# Fitting a nanobody to a charged and greasy surface of propanediol dehydratase

The site on this Syntrophomonadaceae propanediol dehydratase posed a familiar chemical problem: its leucines lay among glutamates and basic residues. Covering a leucine releases water favorably, whereas covering a charge is costly unless the binder replaces the lost hydration. Every structure and binding change described here was computed, not measured.

Target: MRDLTAKETLSIVVCHEDGESARQLAEYASRGIEEEHMPVLLLPVATGNSIELARLACETSLLAVGVGIDQQGSISLTHFQMPADKPVLHAPSGSDTRKARLMGGNAARLYKRIPFIFE

Starting nanobody: QVQLVESGGGLVQAGGSLRLSCAASGFTIENNANWWYRQAPGKEREWVAAISGREGKTWYADSVKGRFTISRDNAKNTVYLQMNSLKPEDTAVYYCNVVAPESEYDRANYWGQGTQVTVSA

A model of the two together, with the target as the first chain:
């Protein structure tokens, strides 16, 4: 029997604040994930800092990997096994779309257990 | 085995209130994020509210913010959705959802059967 649970959560999850800035960064993070051949689920939420949002994201993901993006341009990457307040990677405020795309690629690489890429 | 059972739906007039419950078994809700979703006739399923596992941080869709409250009672292993100031647009089947451990290394996505909420004008 085909599993009827939501296919959507068999993905790396990206949670982001409402607003054009966070939405744009989340789209580029999603592209980075897709370029690494991983599925992505994009979930806009009303408020939250990137660390809280990444935590919600990894707790929602069947792959246990989450990205959080806030309106200040902060981006966090975490895994379910990490402590809630200690993301695997954290980009402080002011991230641009290039950094968001890179963080998305690293979310996929975290799942695959291959080295991160930095600028 | 994880099971989620929603209850508390029904028919209510606009402006009224309902409280939905989602009783969980097979895992401890304290460690896992819980979501409420809803699906109106002819529409796609949409998220309504979320509560994080450990810290209990809450999130709401814009359409319900200020009217709905998600909460958790760890002792009863139950998640609640308090719905106030209900509108006809809130008419939907409401679902509880969690991604929770199935074994030490596997996770599964669980849904309840849903509970109908109908808000009359």
């Amino acid at each position: 029997m085909r599993d009827l649970t939501a296919k959507e959560t068999l993905s790396i999850v990206v949670c982001h604040e409402d607003g054009e800035s966070a939405r744009q960064l989340a789209e580029y993070a999603s592209r980075g994930i897709e370029e690494e051949h991983m599925p992505v689920l994009l979930l806009p939420v009303a408020t939250g800092n990137s660390i809280e949002l990444a935590r919600l994201a990894c707790e929602t993901s069947l792959l246990a990997v989450g990205v959080g993006i806030d309106q200040q341009g902060s981006i966090s990457l975490t895994h379910f096994q990490m402590p809630a307040d200690k993301p695997v990677l954290h980009a402080p405020s002011g991230s641009d779309t290039r950094k968001a795309r890179l963080m998305g690629g690293n979310a996929a690489r975290l799942y695959k257990r291959i080295p991160f890429i930095f600028e | 085995q994880v099971q989620l059972v929603e209850s508390g739906g029904g028919l209510v007039q606009a402006g009224g209130s309902l409280r939905l419950s989602c009783a969980a078994s097979g895992f401890t809700i304290e460690n896992n994020a819980n979501w409420w979703y809803r699906q109106a006739p002819g529409k796609e399923r949409e998220w309504v509210a979320a509560i994080s596992g450990r810290e209990g941080k809450t999130w709401y869709a814009d359409s319900v913010k200020g009217r709905f409250t998600i909460s958790r009672d760890n002792a009863k292993n139950t998640v609640y959705l308090q719905m106030n100031s209900l509108k006809p647009e809130d008419t939907a089947v409401y679902y509880c959802n969690v991604v929770a451990p199935e074994s030490e290394y596997d996770r599964a996505n669980y849904w309840g059967q849903g509970t109908q909420v109908t808000v009359s004008a």

Numbering is sequential along each chain, without an antibody scheme. Initially, binder W35 and W59 covered a patch around target L56, and binder V99 and R107 met target L62. Binder K57 formed a salt bridge with target E52, while the backbone of binder G53 hydrogen-bonded to target E59. Each mutant was made from the parent, meaning the best nanobody so far, and compared with it.

## 1. E104->L/Y105->G/A108->E

Owing to E104->L/Y105->G/A108->E, the modelled complex weakened. Of these CDR3 positions, 104 and 105 had no lasting contact before or after, and 108 only grazed target L62. The contacts did not explain the loss, and the starting design remained the parent.

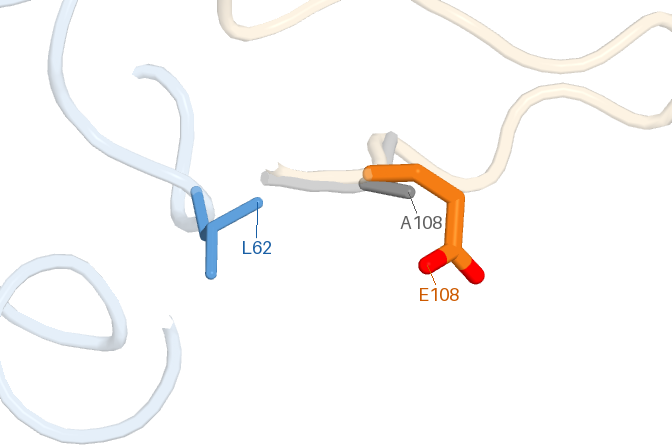
A108->E beside target L62, with the old side chain gray, the new one orange and target residues blue. Throughout, dashed lines are the polar contacts of just the one model drawn; some don't hold up in repeat predictions, and the text doesn't count them.

## 2. N31->R/T58->A/A108->E

With N31->R/T58->A/A108->E, predicted binding deteriorated versus the parent. Binder position 31 still brushed target E59 and F80, 58 stayed uninvolved, and 108 still skimmed target L62. A108->E was common to both mutants so far, making it a suspect, though an unproven one.

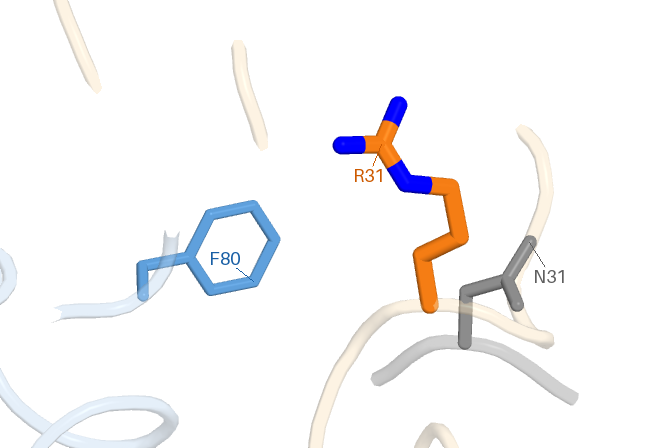
N31->R beside target F80.

## 3. W35->Q/K57->Y/V99->T

Given W35->Q/K57->Y/V99->T, affinity was expected to fall sharply. Binder W35 had covered target L43, L56 and T60, binder V99 had met target T60 and L62, and binder K57 had paired with target E52. The mutant could not be placed reliably, plausibly because it surrendered nonpolar surface and a salt bridge together.

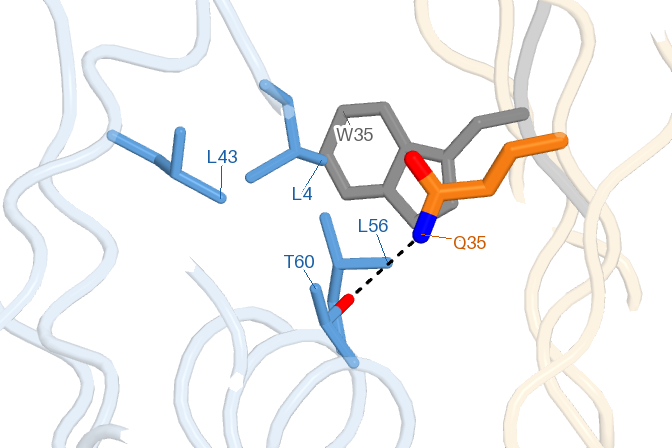
W35->Q with target L4, L43, L56 and T60.

## 4. G53->A

Owing to G53->A alone, the modelled complex weakened greatly. The glycine backbone in CDR2 had hydrogen-bonded to target E59, and with alanine no dependable binding arrangement emerged. Glycine fits tight spaces and adopts backbone angles that other residues resist, so the added methyl may have crowded the site or bent the loop.

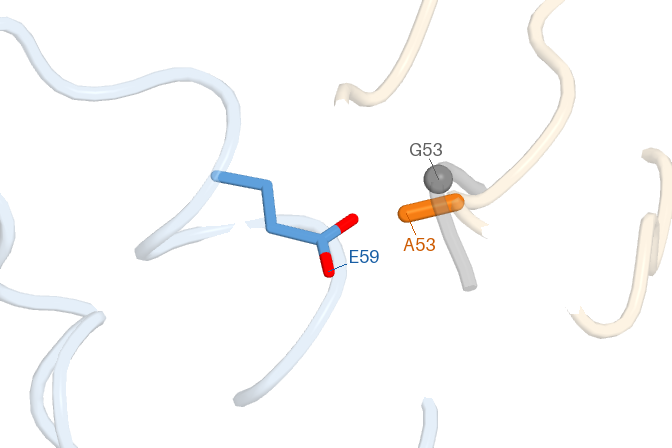
G53->A beside target E59.

## 5. N31->R/R54->S/P101->L

With N31->R/R54->S/P101->L, predicted binding improved over the parent. Binder P101 had made no stable contact, but leucine there rested against target E59, L62 and F80, while binder positions 31 and 54 stayed marginal. The added burial may have outweighed binder R107 losing target F80 and its bonds to the target backbone, although no change was isolated. All three were carried forward.

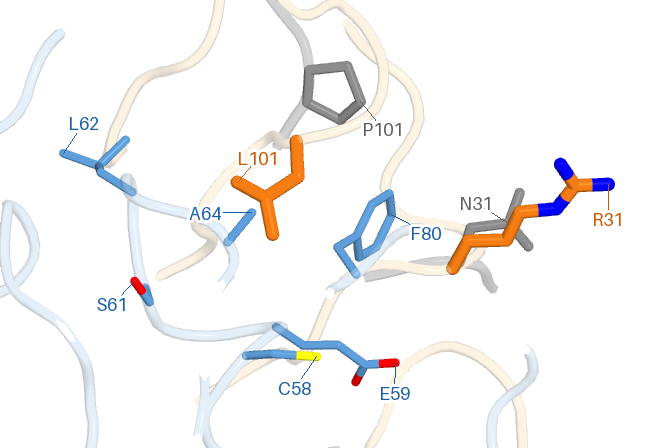
P101->L and N31->R with target C58, E59, S61, L62, A64 and F80.

## 6. E55->I

Given E55->I, affinity was expected to increase. The glutamate had leaned on target A84, whereas isoleucine lay against target E52. Binder S52 gained a hydrogen bond to target E59, and binder W47 lost its bond to the backbone of target P44. Removing negative charge near the target's glutamates probably helped. This mutant became the parent.

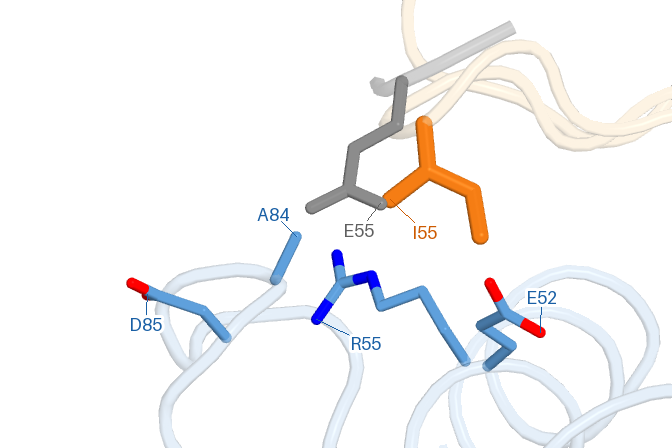
E55->I with target E52, R55, A84 and D85.

## 7. T28->S/N34->I/Y105->G

Owing to T28->S/N34->I/Y105->G, the modelled complex strengthened. None of these positions engaged the target steadily in either design, and packing was lost between binder A33 and target E59 and between binder N109 and target T9. The contacts left the gain unexplained, though altered loop shape was possible. All three changes entered the parent.

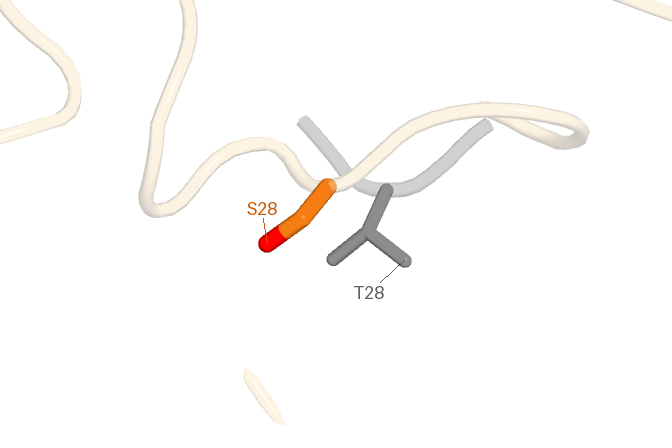
T28->S, with no target residue near enough to draw.

## 8. I34->M/D106->F/A108->E

With I34->M/D106->F/A108->E, predicted binding deteriorated, and the parent was kept. Binder positions 34 and 106 remained uninvolved, 108 still grazed target L62, and binder A33 regained its packing against target E59. Nothing here accounted for the decline, but glutamate at 108 again accompanied one.

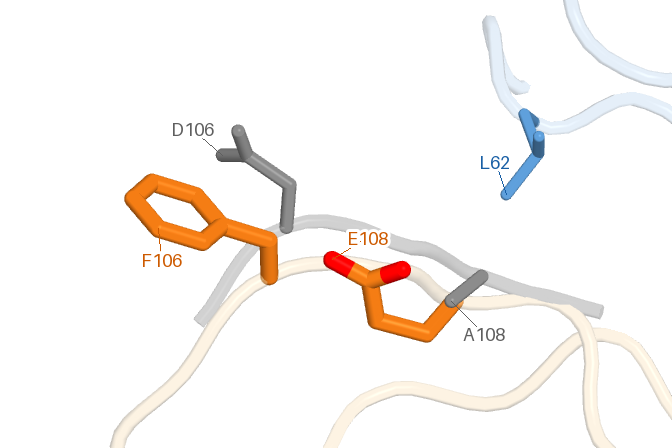
A108->E and D106->F with target L62.

## 9. A33->L/S54->E/N109->S

Given A33->L/S54->E/N109->S, affinity was expected to drop steeply. In the parent, binder S54 now hydrogen-bonded to target R55 and E59, the binder A33 backbone to target E59, and binder N109 to the backbone of target K7. The mutant's placement was uncertain. Extra bulk and another carboxylate beside target E59 were plausible causes.

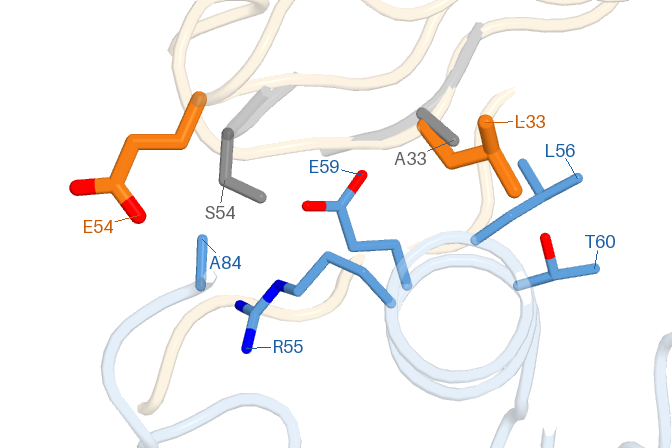
S54->E and A33->L laid onto the parent's pose, with target R55, L56, E59, T60 and A84.

## 10. R31->I/S54->Y/V99->N

Owing to R31->I/S54->Y/V99->N, the modelled complex weakened greatly. Binder I31 still met target F80. Binder Y54 kept its backbone bond to target E59 but lost serine's side-chain bonds, and binder S52 also released that glutamate. Binder N99 added bonds to the backbone of target K7 and T60, yet put a polar amide against target L62, perhaps a poor exchange.

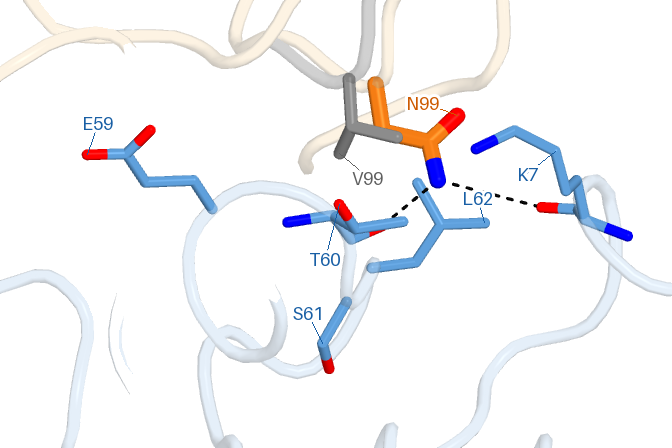
V99->N with target K7, E59, T60, S61 and L62.

## 11. R31->S/S54->N/A108->F

With R31->S/S54->N/A108->F, predicted binding deteriorated versus the parent. Binder S31 only brushed target F80, where arginine had rested, and binder F108 merely skimmed target L62. Like tyrosine, asparagine at 54 kept the backbone bond while the side-chain bonds from binder 52 and 54 vanished, suggesting that this network needed a small hydroxyl residue.

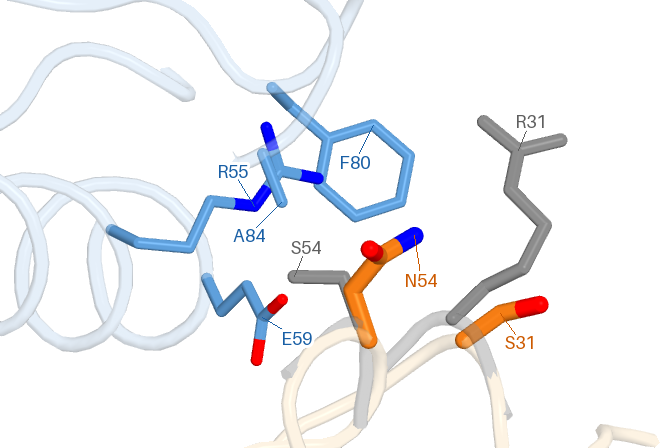
S54->N and R31->S with target R55, E59, F80 and A84.

## 12. R31->K/S52->H/N109->M

Given R31->K/S52->H/N109->M, affinity was expected to decrease markedly, and no trustworthy complex emerged. Histidine may have been too large to replace binder S52 at target E59, and methionine's side chain could not reproduce the bond from binder N109 to the backbone of target K7. The role of lysine at 31 was unresolved.

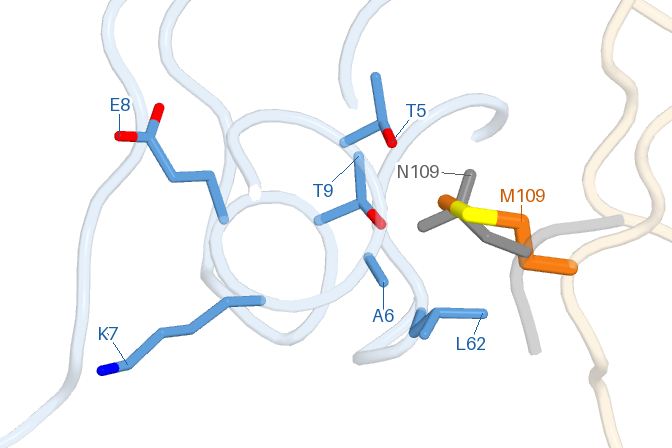
N109->M with target T5, A6, K7, E8, T9 and L62.

## 13. R107->E

Owing to R107->E alone, the modelled complex weakened greatly. In this parent, the arginine was again bonded to the target backbone, at C58, E59 and S61, and lay along target L62 and A64. Glutamate kept no lasting contact, presumably because a carboxylate cannot donate hydrogen bonds to carbonyl oxygens as a guanidinium does.

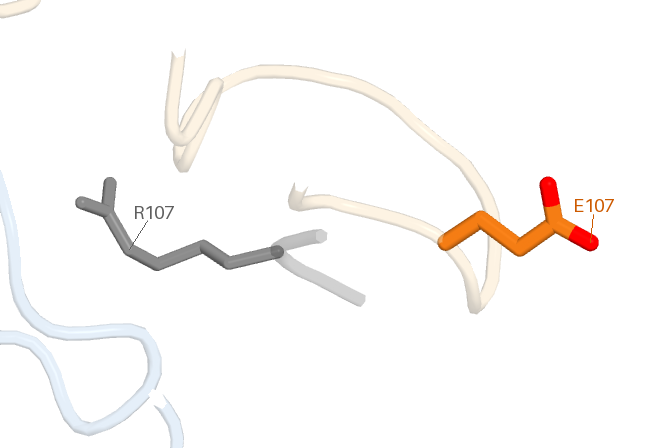
R107->E, with the parent laid onto the mutant's pose and no target residue near enough to draw.

## 14. R31->G/I55->F/K57->G

With R31->G/I55->F/K57->G, predicted binding deteriorated severely. Binder F55 spread across target E52, R55 and A84, but the glycines gave up close contact with target F80 and the salt bridge to target E52. Binder W59 also left target E52, and CDR2 lost bonds to target E59. The larger ring apparently could not compensate.

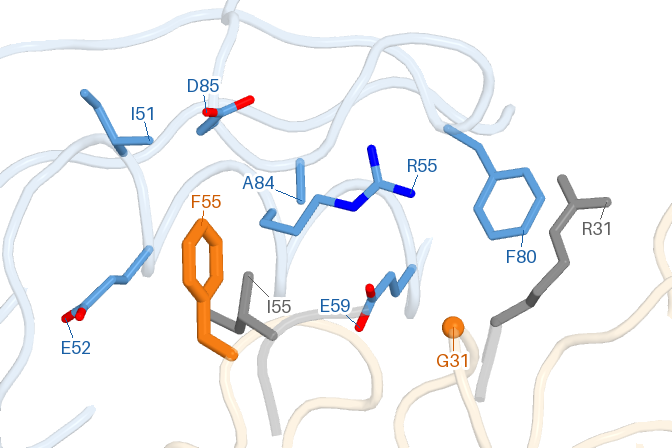
I55->F and R31->G with target E52, R55, E59, F80 and A84.

## 15. K57->P/W59->F/N109->D

Given K57->P/W59->F/N109->D, affinity was expected to fall sharply, and the mutant found no convincing position. Binder W59 had covered target V45, E52, L53 and L56 and bonded to the backbone of target T47. Phenylalanine lacks that donor, proline removed the charge facing target E52, and aspartate replaced the amide at target K7. Any of these might have contributed.

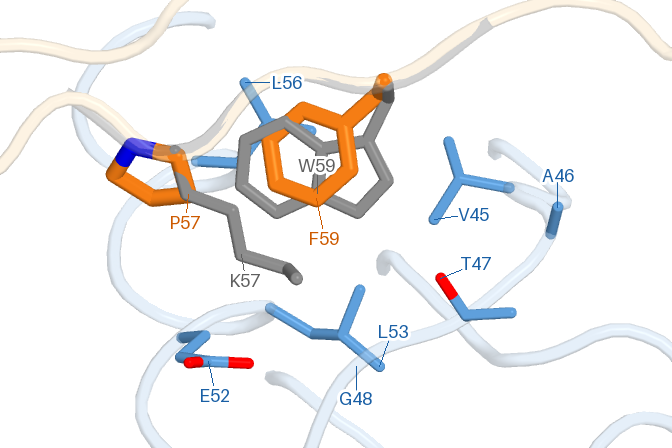
W59->F and K57->P laid onto the parent's pose, with target V45, T47, E52, L53 and L56.

## 16. N97->D/V99->P/N109->F

Owing to N97->D/V99->P/N109->F, the modelled complex weakened greatly. The asparagines' hydrogen bonds to target K7 disappeared, binder D97 sat near the like charge of target D3, and binder P99 traded target L62 for L4. Binder F109 settled against target L4, T5, A6 and T9, but the fresh packing seemingly did not repay those costs.

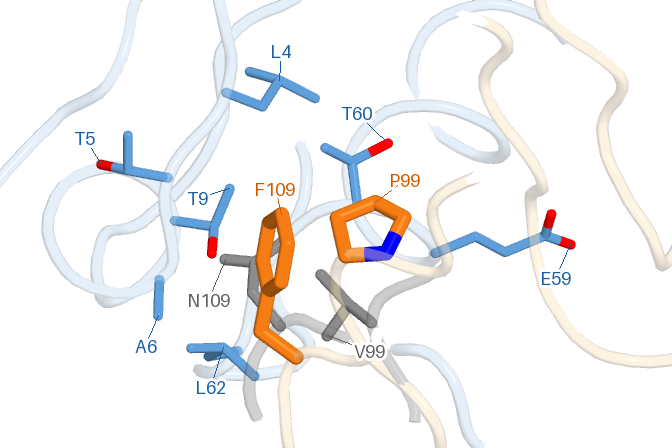
N109->F and V99->P with target L4, T5, A6, T9, T60 and L62.

## 17. R31->H/A33->K/N97->Y

With R31->H/A33->K/N97->Y, predicted binding deteriorated severely, leaving the bound geometry uncertain. The original residues had engaged target F80, E59 and K7, respectively. Lysine near a glutamate might look attractive, but position 33 had bonded through its backbone and may have lacked room, as with leucine earlier.

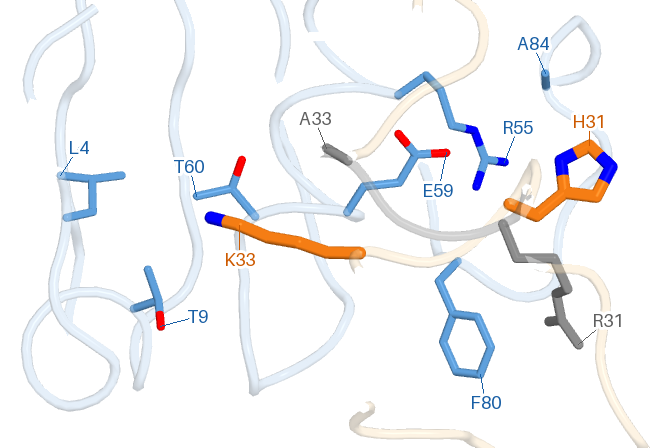
A33->K and R31->H with target R55, E59, T60 and F80.

## 18. N32->D/S52->K/G53->A

Given N32->D/S52->K/G53->A, affinity was expected to drop steeply, with no reliable placement. G53->A had been damaging alone in an earlier parent and could have sufficed. In addition, lysine replaced a hydroxyl bonded to target E59, and aspartate put negative charge at a position that had brushed the same glutamate.

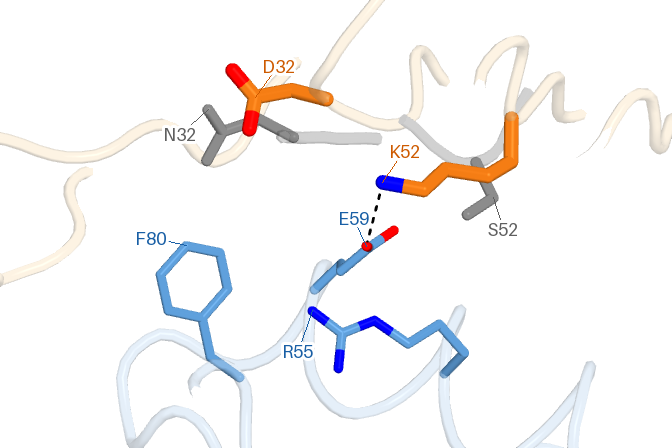
S52->K and N32->D with target R55, E59 and F80.

## 19. T58->A

After T58->A, the modelled complex stayed about as strong as before, and the parent was retained. Neither side chain engaged the target steadily. This tolerance, with N31->R appearing in an improved design, made A108->E the likeliest source of the loss in mutant 2.

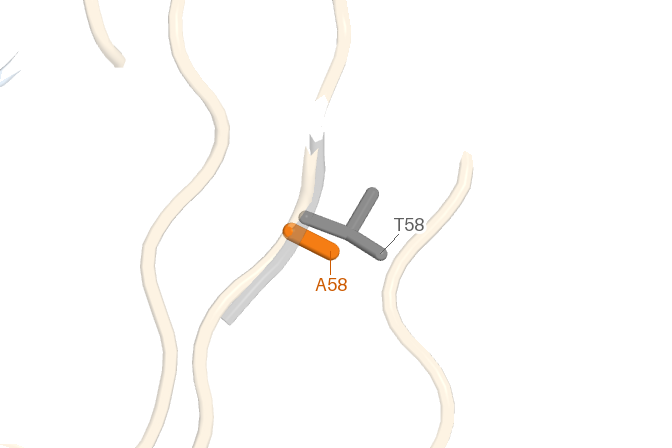
T58->A, with no target residue near enough to draw.

## What this target wants from a binder

Mutant 7 was the best overall, carrying T28->S/N31->R/N34->I/R54->S/E55->I/P101->L/Y105->G. Its interface was modelled with confidence, and its predicted binding far exceeded that of the start.

Final nanobody: QVQLVESGGGLVQAGGSLRLSCAASGFSIERNAIWWYRQAPGKEREWVAAISGSIGKTWYADSVKGRFTISRDNAKNTVYLQMNSLKPEDTAVYYCNVVALESEGDRANYWGQGTQVTVSA

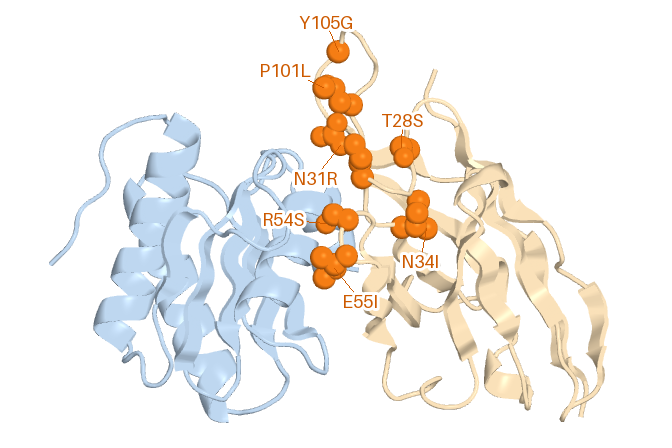
The final complex, with the target pale blue, the binder pale orange and side chains that differ from the start as orange spheres.

The predictions favored surrounding target E59 with small residues that offered backbone or hydroxyl hydrogen bonds: binder A33, S52, G53 and S54. Beside target E52, they favored nonpolar binder I55 and positive binder K57. The greasy stretch around target L56 and L62 suited binder W35, W59 and V99, while binder R107 supplied donors to the target backbone and binder N97 and N109 offered neutral amides to target K7.

Single changes supported the preferences at binder positions 53, 55 and 107, and the rest were inferred from contacts and combined changes. The predictions disfavored bulk around target E59, acidic residues at binder 55 and 107 and probably 54, 97 and 108, and extra packing bought at the expense of established hydrogen bonds or the salt bridge.